Engineer: The target is a DUF4279 domain-containing protein from Mesorhizobium.

Target sequence: MSPRPSLRFFGDTLDPQEISRQLACAPTTAERKGDLMGPKRNIIARTGGWKLSFVEGQGDQLDRQISRLLAATVASSEVWKHLTQAFEADVFCGVWLDEPMQGLSLEPATLAELGLRGLRLELDIYYSDPTDPEE

Starting minibinder: GRLRRLLREIRFILAKIIPNSEDEEDREEAEELFDVVELIAFSKDDIEDYKDSVKDLGDAFKELYEILDGV

Computed backbone of the complex, before any changes:
Amino acid sequence: MSPRPSLRFFGDTLDPQEISRQLACAPTTAERKGDLMGPKRNIIARTGGWKLSFVEGQGDQLDRQISRLLAATVASSEVWKHLTQAFEADVFCGVWLDEPMQGLSLEPATLAELGLRGLRLELDIYYSDPTDPEE
Amino acid sequence: GRLRRLLREIRFILAKIIPNSEDEEDREEAEELFDVVELIAFSKDDIEDYKDSVKDLGDAFKELYEILDGV
């Protein structure tokens, strides 16, 4: 999947509606610990989660996608500090390399947005040989 | 550790399936399984508690394997 950052919170005591209220933002997905999940609704959520995923639209660089993701939330710095102290929180992105060597950059303003909120950037970086399939 | 690496590999496979699925229902199932794996990875449960989650994932992956085999 192309770069698609998500804002994530996890924790055993996480109440998705409370997170949404404090961030003035509805999540893409959310679960309480103990909720039933999976195609057959038979897998128990091992912890609570609240995730907001950027919807593909502009094809921007990761930097701008992170800024837009955070701009979808409305909260004071004190609210952010409390949330990131109470829960495991990050901005997560899977990055699929088209070539063995590729770079990416984040502008100082974007790094500041993450740092001021107490959010780390978590990247899963993958490269798979594109020799198959040929289309 | 080894469990953390395995969970990352599973997420990698699911993330590859999601954008390449022709069937929206299959894509949605893979996305939900991705979410399940995320919740396991951030769980603070003991290793014994993981056994039930691994069993449930194994059942779900059996279905996913049939989808991949049918492609």

Analyst: Every structure and binding outcome here is computed rather than measured.

Engineer: The first variant is S43Y+A60R. Binder Ser43 rests against target Arg46, and binder Ala60 grazes target Ile43. What happens?

Analyst: Predicted affinity decreases. No reliable binding pose emerges, so contacts cannot tell us which larger side chain is responsible.

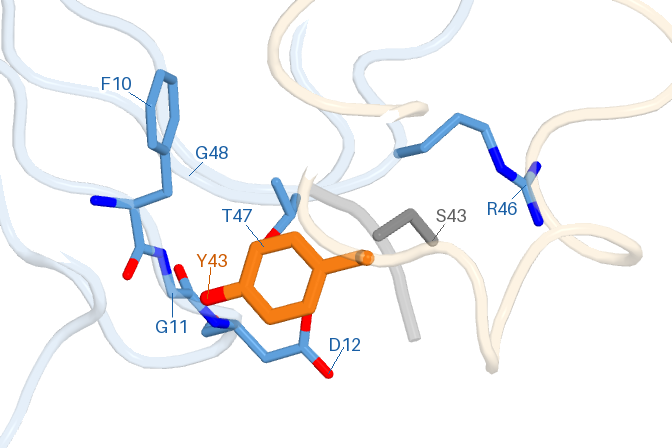
S43Y overlaid on the starting pose near target Arg46 and Thr47, with the old side chain gray, the new one orange and target residues blue. Only one of the repeated predictions is pictured each time, with dashes for its possible hydrogen bonds; a bond that most other predictions lack is treated as absent in the text.

Engineer: What about R8L? Binder Arg8 forms a salt bridge with target Asp124.

Analyst: It is predicted to be harmless but no better, so the starting design remains the current lead. Leucine still touches target Asp124, and this salt bridge appears dispensable.

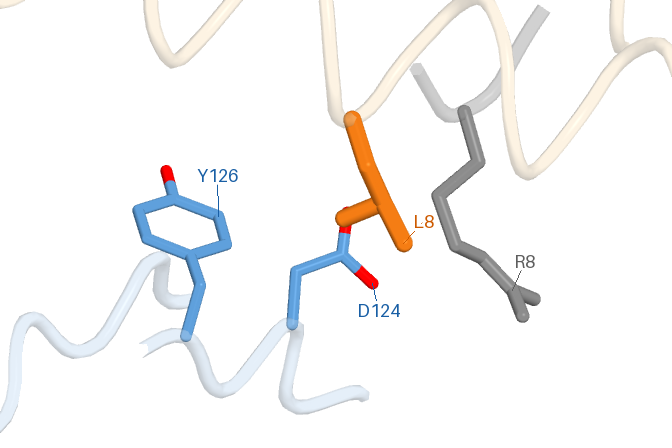
R8L beside target Asp124 and Tyr126.

Engineer: Next is F12Y+E31V+E32R+L39Q. In the binder, Phe12 meets target Trp96 and Tyr126, Glu31 has no steady partner, Glu32 pairs with target Arg41, and Leu39 nestles among target Phe10, Glu31, Met37, Ala45 and Thr47.

Analyst: The set is computed to be unfavorable, and its placement is uncertain. Reversing the charge beside target Arg41 could contribute, but no mutation is isolated.

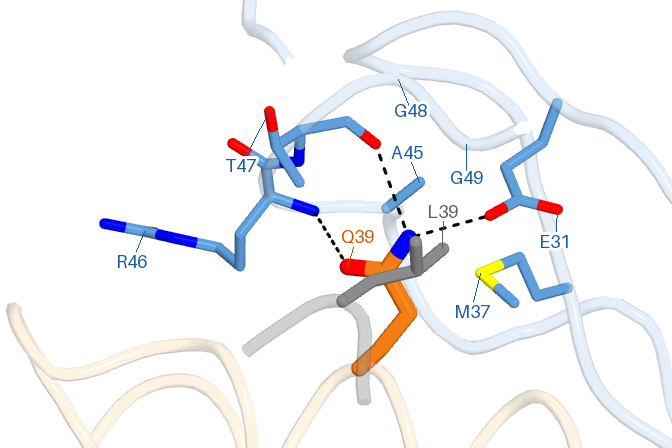
L39Q among target Glu31, Met37, Ala45 and Thr47.

Engineer: And E31V+L33H+D56N? Binder Glu31 lacks a stable contact, binder Leu33 brushes target Pro39 and Ile43, and binder Asp56 leans on that same isoleucine.

Analyst: This is predicted to weaken binding. Without a dependable pose, the cause stays unclear.

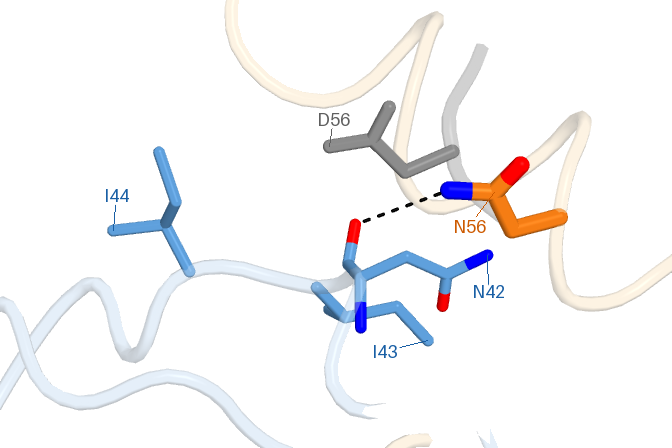
D56N near target Asn42, Ile43 and Ile44.

Engineer: How does A15F+F42H+D45E fare? Binder Ala15 touches target Trp96, binder Phe42 lies against target Arg8, Phe10 and Glu88, and binder Asp45 pairs with target Arg46.

Analyst: The modelled interface improves, making this the current lead. Binder Phe15 reaches target Gly94 and Tyr126. Binder His42 stays against target Phe10 while hydrogen bonding to target Arg8 and Glu88, and binder Glu45 adds packing to the salt bridge. A polar ring plausibly suits that partly aromatic, partly charged patch, though the mutations share the credit.

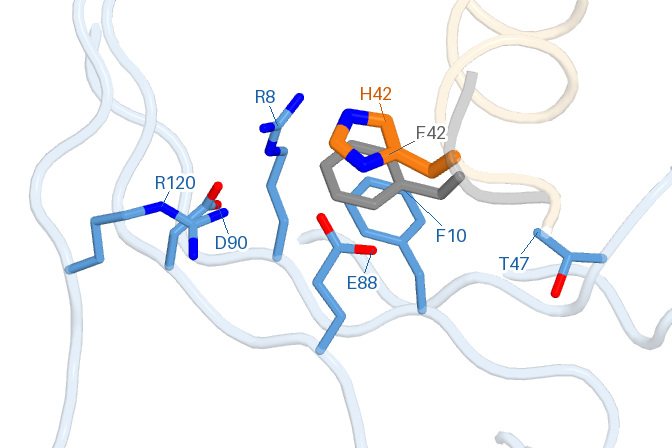
F42H beside target Arg8, Phe10 and Glu88.

Engineer: Then comes L39F+H42V, replacing that hydrogen-bonded histidine and the leucine beside target Met37 and Ala45.

Analyst: Predicted affinity decreases sharply, and the binder finds no convincing position. Phenylalanine may crowd its site, while valine cannot make the histidine's hydrogen bonds.

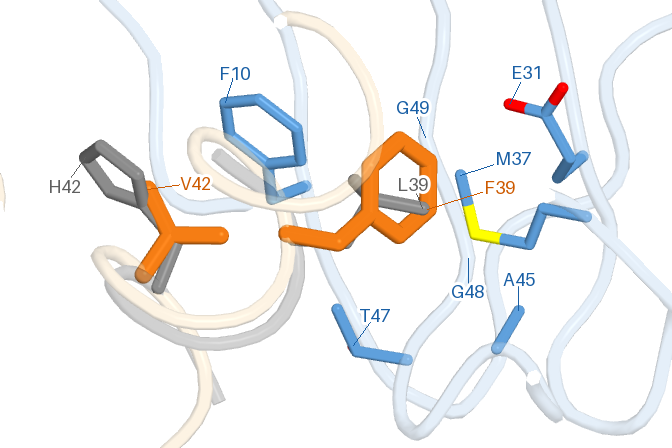
L39F and H42V with target Phe10, Glu31, Met37 and Ala45.

Engineer: What of E29L+D35N+H42F+E45D? Binder Glu29 touches target Pro39, and binder Asp35 pairs with target Lys51. The other mutations restore the starting residues facing target Glu88 and Arg46.

Analyst: Together they are predicted to be harmful. Binder Leu29 keeps the proline contact, and binder Asn35 hydrogen bonds to target Glu31 and Lys51. However, the reversions give up the histidine's hydrogen bonds and the glutamate's packing, which may explain the decline.

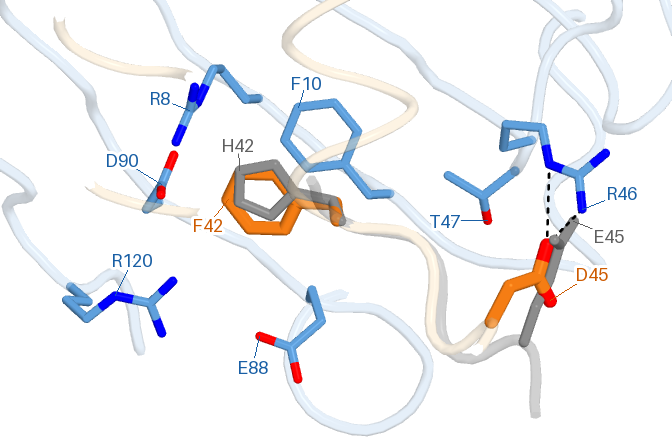
H42F and E45D near target Arg8, Phe10, Arg46 and Glu88.

Engineer: In E32V+D52R, binder Glu32 starts against target Gly38 and Pro39, while binder Asp52 has no regular partner. What follows?

Analyst: The modelled interface deteriorates. Valine preserves the packing, but binder Arg52 brings positive charge next to target Arg46, whose backbone loses a hydrogen bond from binder Ser43. Repulsion is a plausible cause.

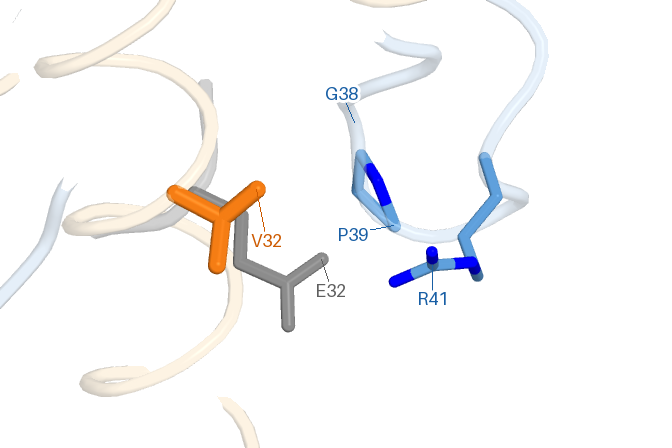
E32V beside target Gly38, Pro39 and Arg41.

Engineer: What does H42L do alone? The histidine contacts target Arg8, Phe10 and Glu88.

Analyst: It is computed to be strongly unfavorable, leaving no trustworthy pose. Designs with phenylalanine here do dock, so the site probably prefers a flat ring, beyond any benefit from hydrogen bonds.

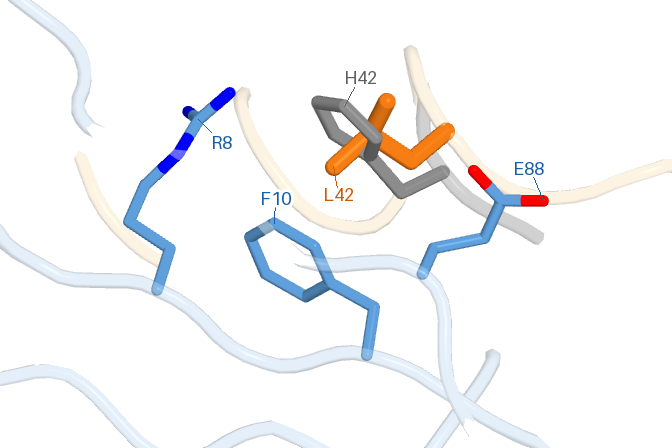
H42L facing target Arg8, Phe10 and Glu88.

Engineer: Consider D35N+V36T+L39N+I40F. In the binder, Asp35 pairs with target Lys51, Val36 covers target Met37 and Ile43, Leu39 sits by target Glu31 and Ala45, and Ile40 skims target Arg46.

Analyst: Predicted affinity increases, and this becomes the current lead. Binder Asn39 hydrogen bonds to target Glu31 and the backbone of target Arg46 and Thr47, perhaps satisfying polar groups that leucine only covers. Binder Asn35 bonds to target Lys51, binder Thr36 bonds to the target's Gly38 backbone, and binder Phe40 lies across target Ile43 and Arg46. Any of these could contribute.

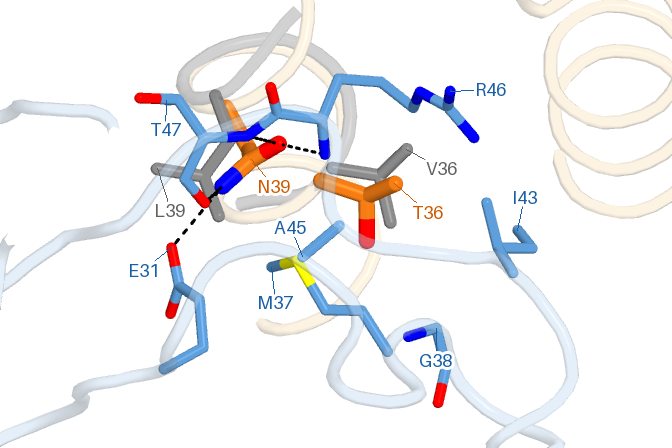
L39N and V36T among target Glu31, Gly38, Ile43, Arg46 and Thr47.

Engineer: How about E28K+T36V? Binder Glu28 makes no lasting contact, and binder Thr36 has that backbone bond and touches target Ile43.

Analyst: The pair is predicted to be helpful and is carried forward. Valine gives up the bond but regains target Met37, and binder Leu33 settles against target Pro39. Nonpolar packing may matter more here, although the lysine's charge could also help from a distance.

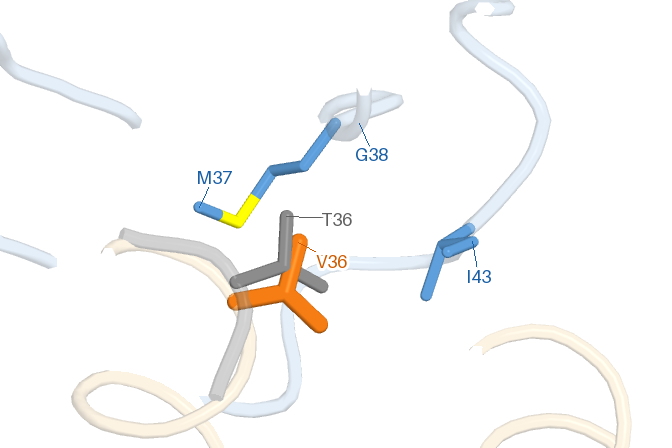
T36V near target Met37, Gly38 and Ile43.

Engineer: Next is E38G+E63L. Binder Glu38 forms salt bridges with target Arg8 and Lys51, and binder Glu63 forms one with target Lys40.

Analyst: This is predicted to weaken binding greatly. Both replacements hardly reach the target. Lost charge pairing is a likely reason, and glycine may also loosen the helix.

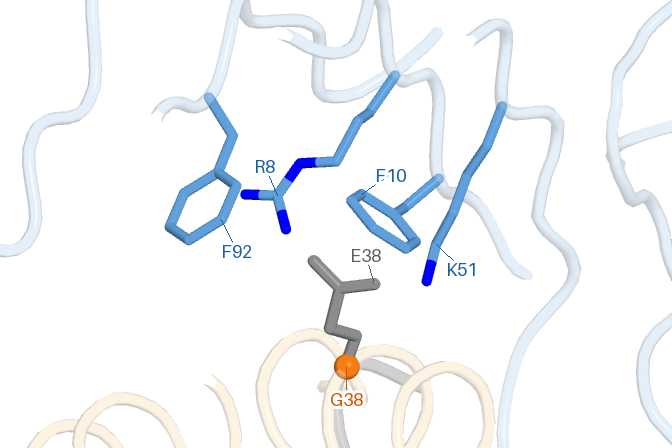
E38G near target Arg8, Phe10 and Lys51.

Engineer: And K16I+E38Q+E45W+Y50D? In the binder, Lys16 contacts target Trp96 and Asp132, Glu38 pairs with target Arg8 and Lys51, Glu45 pairs with target Lys33 and Arg46, and Tyr50 rests on target Arg46.

Analyst: The modelled interface deteriorates markedly. Isoleucine keeps target Trp96 and glutamine hydrogen bonds to target Arg8, but tryptophan finds no steady partner. A new salt bridge from binder Asp50 to target Arg46 apparently cannot offset those lost.

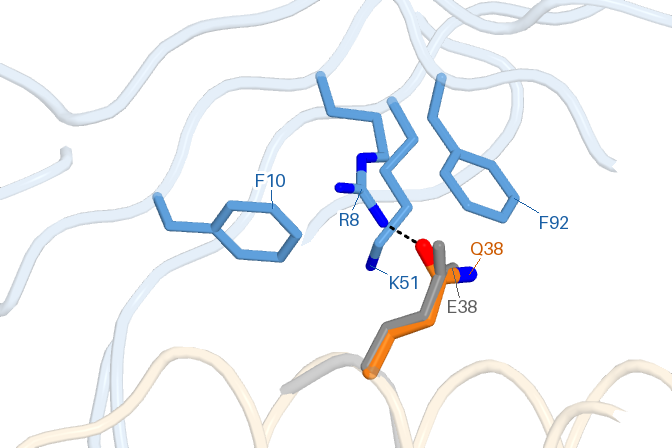
E38Q beside target Arg8, Phe10 and Lys51.

Engineer: What about E45N alone, changing the partner of target Lys33 and Arg46?

Analyst: It is predicted to be very harmful. Asparagine loses both salt bridges, and target Arg46 also loses its backbone bond to binder Ser43 and its packing with binder Tyr50. An acidic side chain seems to anchor this binder loop.

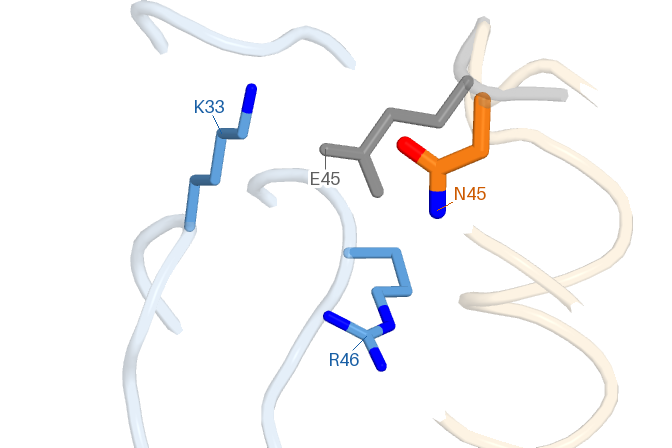
E45N with target Lys33 and Arg46.

Engineer: Now take R11Y+E31K+E32M+F34N. Binder Arg11 and Glu32 pair with target Asp124 and Arg41, respectively. Binder Glu31 has no steady contact, and binder Phe34 just reaches target Phe92.

Analyst: Predicted affinity decreases steeply, with no credible docked arrangement. Removing those salt bridges may matter, but the effects cannot be separated.

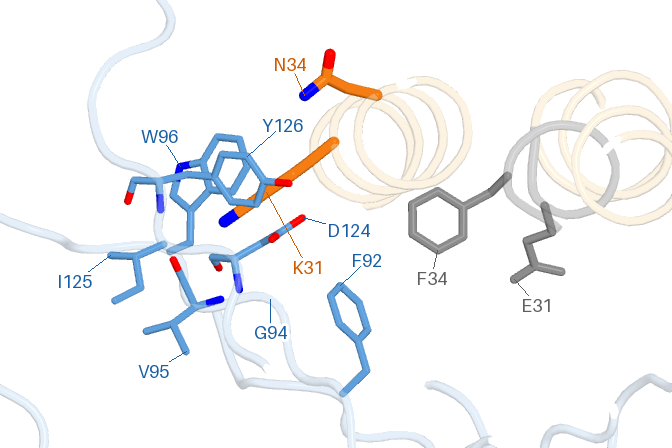
E31K and F34N overlaid on the earlier pose, near target Phe92, Trp96 and Asp124.

Engineer: How does N39T do? Binder Asn39 bonds to target Glu31 and the backbone of target Arg46 and Thr47.

Analyst: The swap is computed to be unfavorable. Threonine still fits against target Met37 and Ala45, but keeps only the hydrogen bond to target Arg46. Asparagine's amide probably spans these polar partners better.

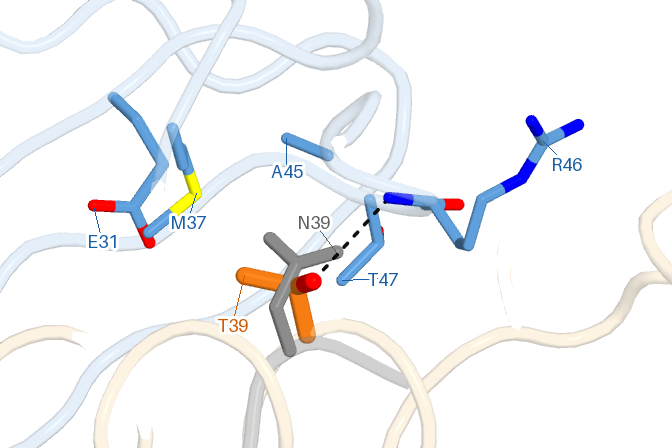
N39T among target Glu31, Met37, Ala45, Arg46 and Thr47.

Engineer: And P19V? Binder Pro19, in the first helix, touches target Met1.

Analyst: It is predicted to strengthen binding and joins the current lead. The contacts do not explain why: valine has no steady partner, and binder Glu38 loses its bridge to target Lys51. Replacing proline might relax the helix backbone.

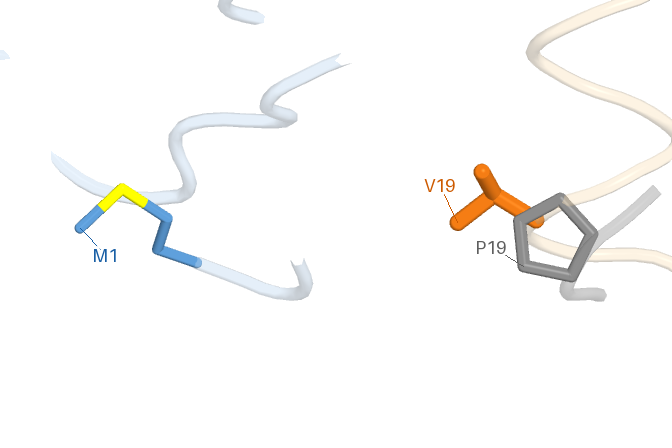
P19V near target Met1.

Engineer: Which design is best overall?

Analyst: That last variant, carrying A15F+P19V+E28K+D35N+L39N+I40F+F42H+D45E. Its interface is confidently modelled, and its predicted binding is far better than the start's.

Final sequence: GRLRRLLREIRFILFKIIVNSEDEEDRKEAEELFNVVENFAHSKEDIEDYKDSVKDLGDAFKELYEILDGV

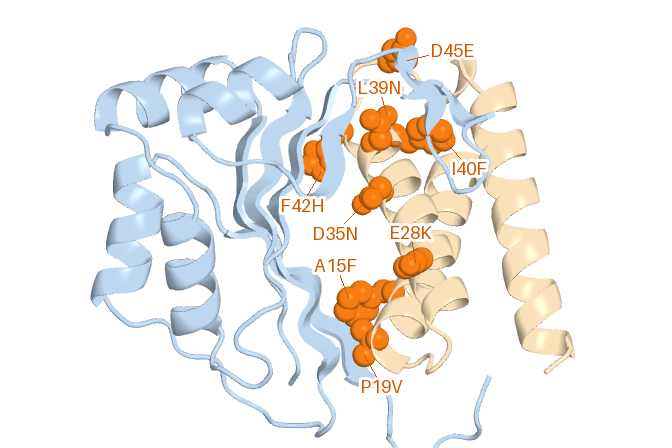
The final complex, with the target pale blue, the binder pale orange and side chains that differ from the start as orange spheres.

Engineer: So what does this target want from a binder?

Analyst: The predictions favor a polar ring at binder position 42 against target Arg8, Phe10 and Glu88, asparagine at 39 for target Glu31 and the nearby backbone, and an acid at 45 facing target Lys33 and Arg46. Single mutations support each of these.

With less certainty, they favor acids at binder positions 32, 38 and 63, opposite target Arg41, Arg8 and Lys40. Nonpolar packing comes from binder Phe12 and Phe15 on target Trp96 and Tyr126, and from binder Val36 and Phe40 around target Ile43.

In the binder, the predictions argue against aliphatic residues at 42, threonine at 39, proline at 19, neutralizing the acid at 45 and probably the one at 38, and possibly adding positive charge beside target Arg46.